A helical minibinder against archaeal ribosomal RNA large subunit methyltransferase E

A protein surface that mixes nonpolar and charged groups poses a problem of balance. Covering hydrocarbon releases ordered water, while covering a charge strips away water that must be compensated for. The site considered here, on ribosomal RNA large subunit methyltransferase E from Archaea, is such a surface: largely helical, with aromatic and aliphatic side chains among arginines and lysines. Its partner is a minibinder of 79 residues.

Target sequence: MVKRADLKGDRFYKSAKELGYRSRSAFKLLQINTKFGLIRAGDVVLDLGAAPGGWSQVAYGLVGDSGLVLSVDLQPMENIADIVILKRDIAKEQETLAAIKAVLNRKGHELVDAVISDLSPQLSGTRDYDQFRSSELSTSALNIASALLRNNGNFVAKIFQGAYYNEFYKCVKAKFRYTRAHSPAASRKGSAEMYVIGKGYLSG

Starting binder sequence: PSKRVRDLIEDSGDFLLELIEEGSREKIYNLLKNLLAFVAPEVPSQREFFEHVMERISPKLSEEDIRLLYEVFEEVMAQ

Predicted starting complex, target first:
């Protein structure tokens, strides 16, 4: 499949407000990948909660022409060149997993090299509830990743700090050879968000 | 420059300061390569973008670190 840089970039210029959100989100993933090396050229990457597409754009650039990015979100997102977009609810894990597997099989893959997730709940303004909702989304991302990651595949997911963080971290640590928590410099100061990185998935 | 570009300049500068402290030329090269490719659609000049980043962070850097960052930038741009 031939990719053209000018074709990939034309939607990037079209909305100043969208580009602002994409640019800040995109830089978080770029920082994470610079530190941890989660995504490589040729990788098959699953982006859970991909809308509006900032992480998908970065992943697309990182995997290059020989890679594949599959983006999953219930919210609409603009088409990005050769990125495959699935409109699915990640909370409906079995249905979403089946749909992802069907797309992967059509593309000649059974497993993915990396799962990335920058999911946030819709904020209620109540800190404990938002932390709980964040942990539910992160757990769904991990469950889907556990079904799809190849051995030694990589994972990153957002979670809000709080009462549910330690349990999520332990779940990731149990499934990966190397686990770290990280707060990228691109995150707003005082933000509760953290990223849990898992490298080297332990397929059982 | 737009707010998005100003935010990128600030965030890029902060991250470069972190990488300089770690002392990893390879990570600096990889970041600059990917960052400059990422910003290319949003800026009229990748060099001008880098100069704005350097204006922000050079007061916090030694002359040796400034020279290193420019050397790596030129390597990235020469590919």
């Amino acid at each position: 499949m031939v990719k053209r840089a000018d074709l990939k970039g034309d939607r990037f210029y079209k909305s100043a407000k969208e580009l602002g959100y994409r640019s800040r989100s995109a830089f978080k993933l770029l920082q994470i990948n610079t530190k941890f090396g989660l995504i490589r050229a040729g990788d098959v990457v699953l982006d859970l909660g991909a809308a509006p597409g900032g992480w998908s754009q970065v992943a697309y650039g990182l995997v290059g022409d020989s890679g594949l990015v599959l983006s999953v979100d219930l919210q609409p997102m603009e088409n990005i060149a050769d990125i495959v977009i699935l409109k699915r609810d990640i909370a409906k894990e079995q249905e979403t997993l089946a749909a992802i597997k069907a797309v992967l099989n059509r593309k000649g893959h059974e497993l993915v090299d990396a799962v990335i997730s920058d999911l946030s709940p819709q904020l209620s303004g109540t800190r404990d509830y938002d932390q709980f909702r964040s942990s539910e989304l992160s757990t769904s991302a991990l469950n889907i990743a556990s079904a799809l990651l190849r051995n030694n595949g990589n994972f990153v997911a957002k979670i809000f700090q709080g009462a549910y963080y330690n349990e999520f971290y332990k779940c990731v640590k149990a499934k990966f050879r190397y686990t770290r928590a990280h707060s990228p410099a691109a995150s707003r100061k005082g933000s509760a968000e953290m990223y849990v990185i898992g490298k080297g998935y332990l397929s059982g | 420059p737009s707010k998005r570009v100003r935010d990128l300049i600030e965030d890029s500068g902060d991250f470069l300061l972190e990488l300089i402290e770690e002392g990893s030329r390879e990570k600096i090269y990889n970041l600059l390569k990917n960052l400059l490719a990422f910003v290319a659609p949003e800026v009229p000049s990748q060099r001008e973008f880098f100069e704005h980043v350097m204006e922000r962070i050079s007061p916090k850097l030694s002359e040796e670190d400034i020279r290193l960052l420019y050397e790596v930038f030129e390597e990235v741009m020469a590919q």

Every structure and every change in binding described here is predicted, with none measured. Each mutant is made from the best design so far, called the incumbent, and is compared with it.

Under D11L, in the binder's first helix, the predicted affinity moves downward. D11 forms a salt bridge with target R24 and lies against target F27 and A186. Leucine cannot pair with arginine, and the mutant has no reliably modelled position on the target. As the starting design sits, the charge pair appears to be worth more than the added hydrocarbon.

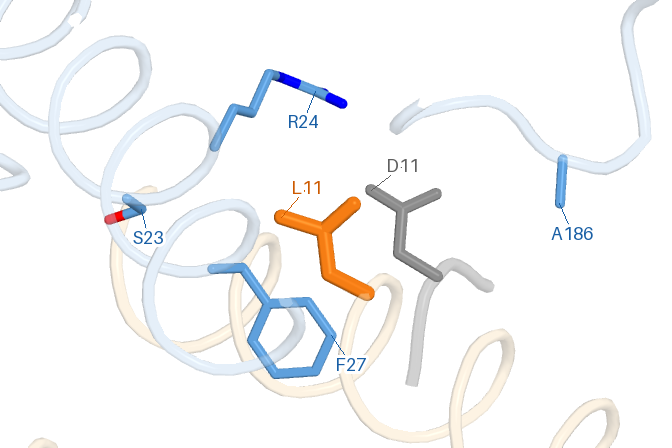
Binder substitution D11L, with the old side chain in gray, the new one in orange, and target S23, R24, F27 and A186 in blue. Each close-up shows one of several predicted models, with close polar atoms joined by dashes; the text follows the consensus of the predictions, so the two can differ.

E22W, farther along the same helix, seems to hurt binding in the prediction. The glutamate pairs with target K35, and tryptophan replaces its charge with a bulky neutral ring system. No dependable structure emerges, so either the lost pairing or the added bulk could be responsible.

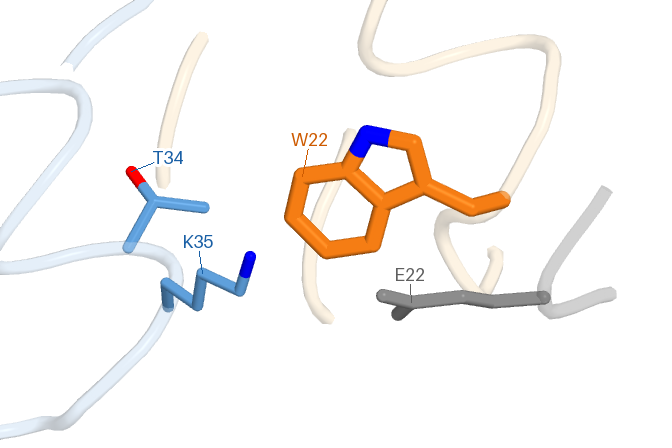
Binder substitution E22W beside target T34 and K35.

The next mutant carries F15Y, and the computed outcome is a decline in binding. F15, on the first helix, rests against target F27, Q31, T34 and K35. Tyrosine adds only a hydroxyl, yet the binder's placement becomes uncertain. A ring so well surrounded may have no room for that group, or no hydrogen-bonding partner for it.

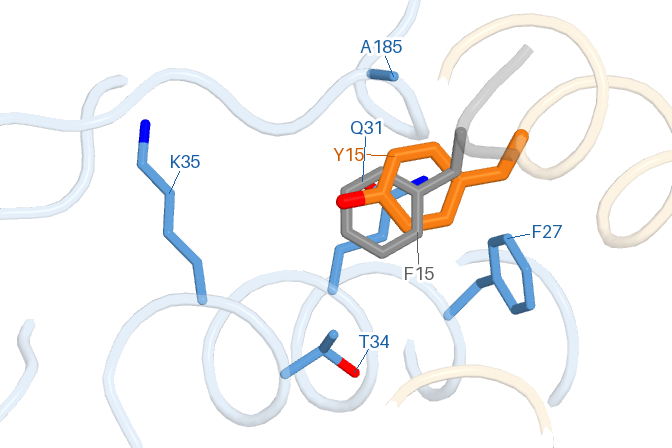
Binder substitution F15Y among target F27, Q31, T34, K35 and A185.

With F38D, in the second helix, the modelled affinity falls. The phenylalanine contacts target F12, A26 and V58, all nonpolar. The mutant cannot be placed with confidence, but a short carboxylate would presumably cover little of this patch and find nothing there to replace its water.

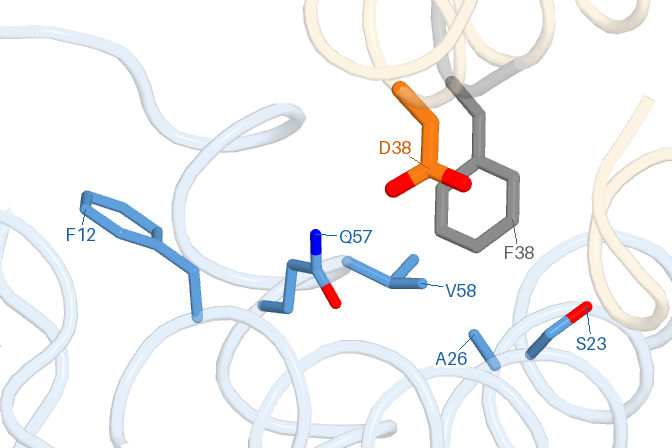
Binder substitution F38D with target F12, S23, A26, Q57 and V58.

L8Q appears to weaken predicted binding. L8, on the first helix, only grazes target S23, and the glutamine mutant gives no trustworthy complex, so the contacts do not explain the result. The leucine may help to seat the helix in a way that a polar amide cannot.

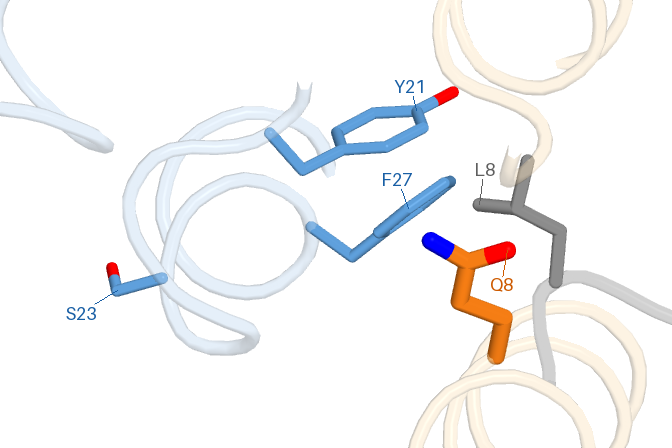
Binder substitution L8Q near target Y21, S23 and F27.

Binder position 15 changes again, with F15Q, and the outcome is a steep decline in computed binding. Glutamine lacks the broad flat face that phenylalanine presents to target F27, Q31, T34 and K35, and no settled arrangement is found. Taken with the smaller loss for tyrosine, this suggests that the ring matters and serves best without a polar addition.

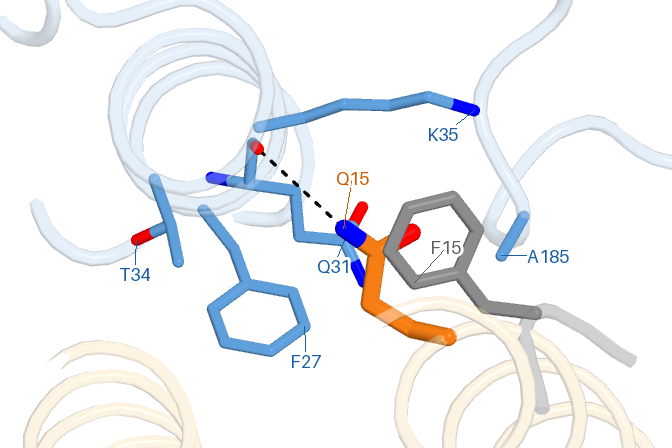
Binder substitution F15Q among target F27, Q31, T34, K35 and A185.

Under L31M, the expected affinity drops. L31, on the second helix, lies against target L30, while the methionine mutant has no well-defined placement. Both side chains are nonpolar and similar in size, so the preference probably reflects shape: branched leucine may fit better and has less flexibility to lose.

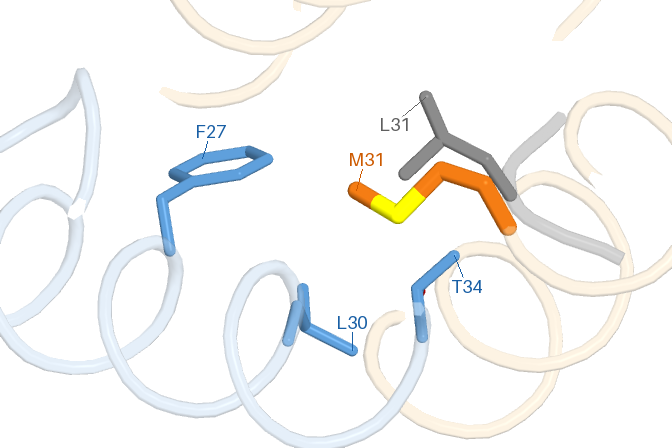
Binder substitution L31M with target F27, L30 and T34.

P41W seems to matter little for predicted binding. The proline, in the second helix, touches target Y13. Tryptophan meets target Q57 instead, and binder R4 gains a contact with target S23. The exchange appears roughly even, and the starting design remains the incumbent.

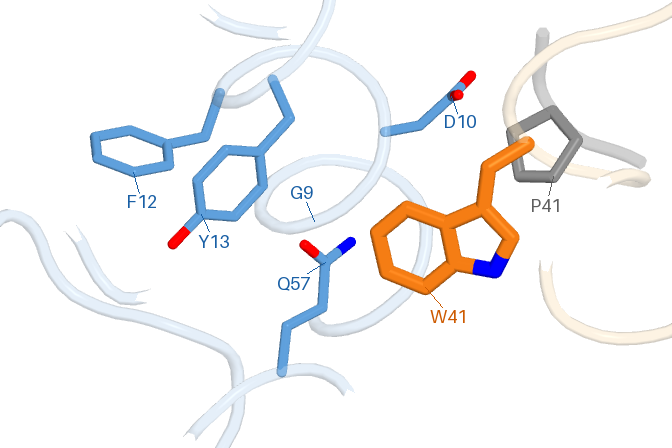
Binder substitution P41W with target G9, D10, F12, Y13 and Q57.

The substitution R4A is made early in the first helix, and the predicted outcome is a large improvement in binding. Arginine lies against target A16 and L19, whereas alanine keeps only the L19 contact. The binder also shifts on the target: its E10 and D11 both gain salt bridges with target R188, and its F38 reaches target Q57. A plausible reading is that the long cationic side chain, which has no salt bridge to the target, holds the binder away from a better seating. This mutant becomes the incumbent.

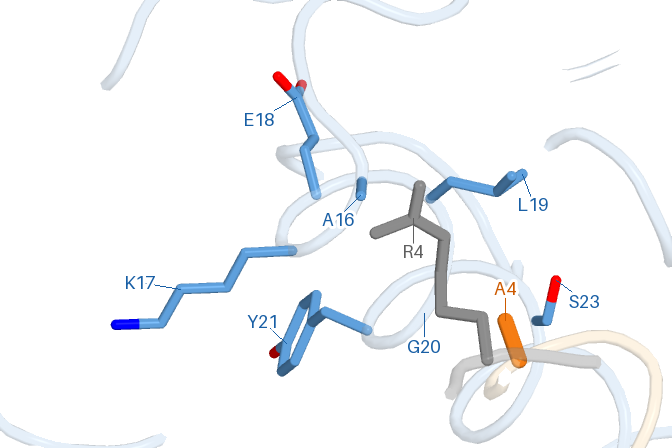
Binder substitution R4A with target A16, K17, E18, L19, G20, Y21 and S23.

Under D11L, now added to R4A, the predicted affinity moves upward. In the incumbent, D11 pairs with target R24 and R188 and touches target F27. Leucine gives up both salt bridges and lies against target F27 and A186. Binder L8 gains contact with target S23, while binder E10 loses its bridge to target R188.

The same substitution is unfavorable in the starting design, so its effect depends on position 4. In the shifted seating, nonpolar packing probably repays more than charge pairs that must compete with water. The incumbent now carries R4A and D11L.

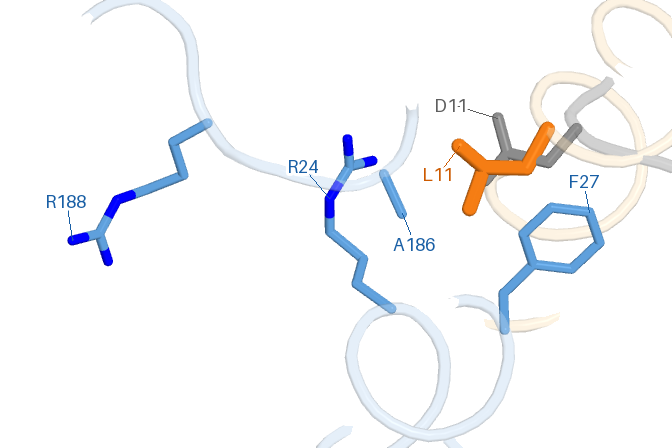
Binder substitution D11L in the R4A background, with target R24, F27, A186 and R188.

S12A appears to leave modelled binding much as it is. At this position on the first helix, serine and alanine alike only brush target F27. The hydroxyl seems to contribute little, and the substitution is not kept.

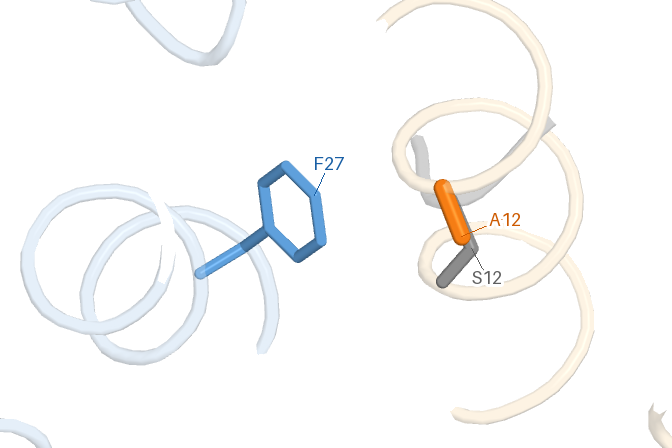
Binder substitution S12A beside target F27.

A charge on the first helix is reversed by E18R, and the result is a sharp decline in predicted binding. E18 forms a salt bridge with target K35. The mutant yields no reliable complex, but arginine would remove that attraction and could add repulsion from the lysine.

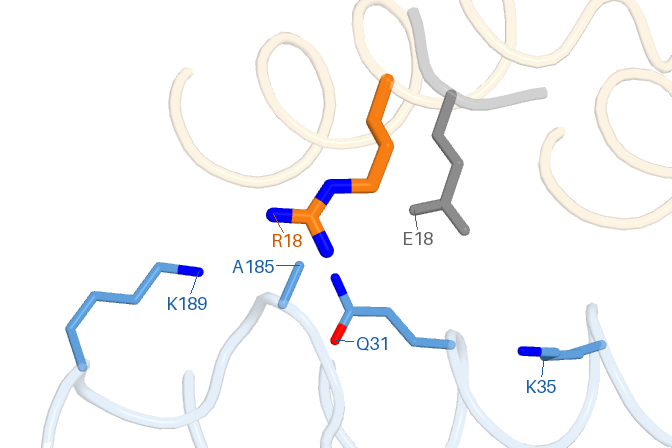
Binder substitution E18R with target Q31, K35, A185 and K189.

With E42M, in the second helix, the computed affinity rises. The glutamate lies against target Y13 and L19 without a salt bridge, while methionine makes only glancing contact with target S23. New packing therefore does not account for the gain, which may come from removing an unpaired charge from largely nonpolar surroundings. E42M joins R4A and D11L in the incumbent.

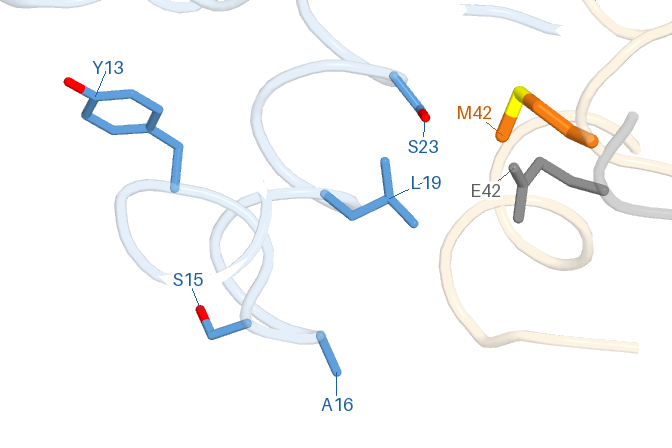
Binder substitution E42M with target Y13, S15, A16, L19 and S23.

E18I seems to hurt predicted binding severely. Isoleucine cannot keep the salt bridge to target K35, and the mutant's position on the target is unresolved. Because a neutral replacement and a positive one both cost heavily, loss of the carboxylate is a likelier common cause than repulsion.

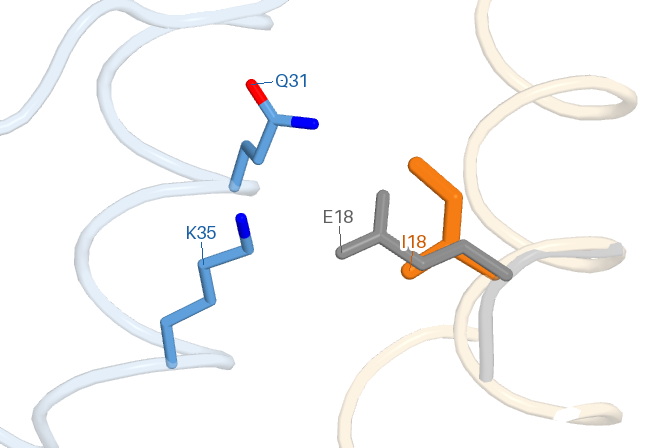
Binder substitution E18I, overlaid on the incumbent's bound position, with target Q31 and K35.

The binder next receives A37V, and the outcome is essentially no change in computed binding. A37, on the second helix, is only just in reach of target V2, and valine makes no persistent contact with the target. The extra methyl groups apparently have nothing to cover, and the incumbent stands.

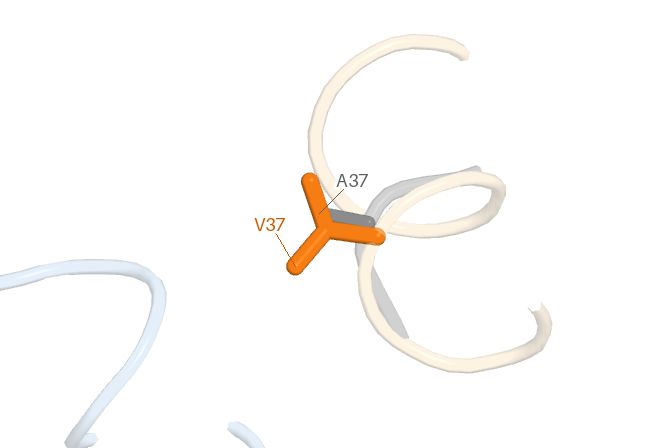
Binder substitution A37V, with no target residue near enough to be drawn.

Under F38S, the predicted affinity moves far downward. In the incumbent, F38 is set against target A26, Q57 and V58, whereas serine merely skims target L30 and V58. Binder N34 and M42 pick up contacts with target L30 and S23 respectively, while binder A4 parts from target L19. As with aspartate at this position, a small polar side chain seems unable to fill the space left by the ring, and the new contacts do not compensate.

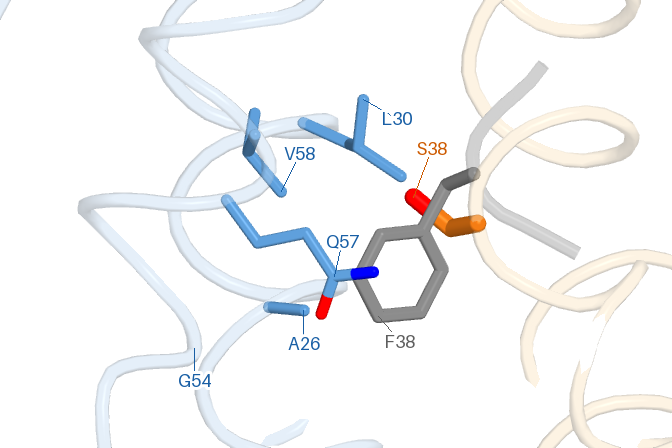
Binder substitution F38S with target A26, L30, G54, Q57 and V58.

The best design of the series carries R4A, D11L and E42M. It is predicted to bind far better than the starting design, and its interface is modelled with confidence.

Final binder sequence: PSKAVRDLIELSGDFLLELIEEGSREKIYNLLKNLLAFVAPMVPSQREFFEHVMERISPKLSEEDIRLLYEVFEEVMAQ

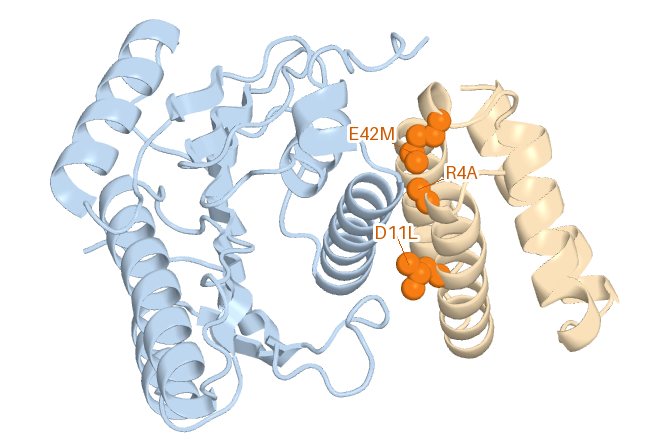
The whole final complex, with the target in pale blue, the binder in pale orange, and the side chains that differ from the start as orange spheres.

The predictions favor a binder that meets this target with two phenylalanines and a well-placed negative charge. Binder F15 covers target F27, Q31, T34 and K35, binder F38 covers target A26, Q57 and V58, and binder E18 pairs with target K35. The largest predicted losses come at these three positions. Binder L8 and L11 add nonpolar contact around target F27, although leucine at 11 is preferred to aspartate only once position 4 holds the small alanine. At position 42, methionine is preferred to glutamate. Binder K27, N34 and P41 complete the interface against target T34, L62 and R4 respectively.

The predictions disfavor polar replacements at binder positions 8, 15 and 38, even one as modest as tyrosine at 15, as well as arginine at 4 and loss of the acid at 18. They also support keeping E22 over tryptophan and L31 over methionine, though both comparisons come from the starting design and neither residue is among the main final contacts. The substitutions tried at 12, 37 and 41 make little difference. Charged side chains are best judged one at a time, since on this modelled surface the salt bridge from position 18 appears essential, while those from position 11 can be traded for nonpolar packing when the binder's seating allows it.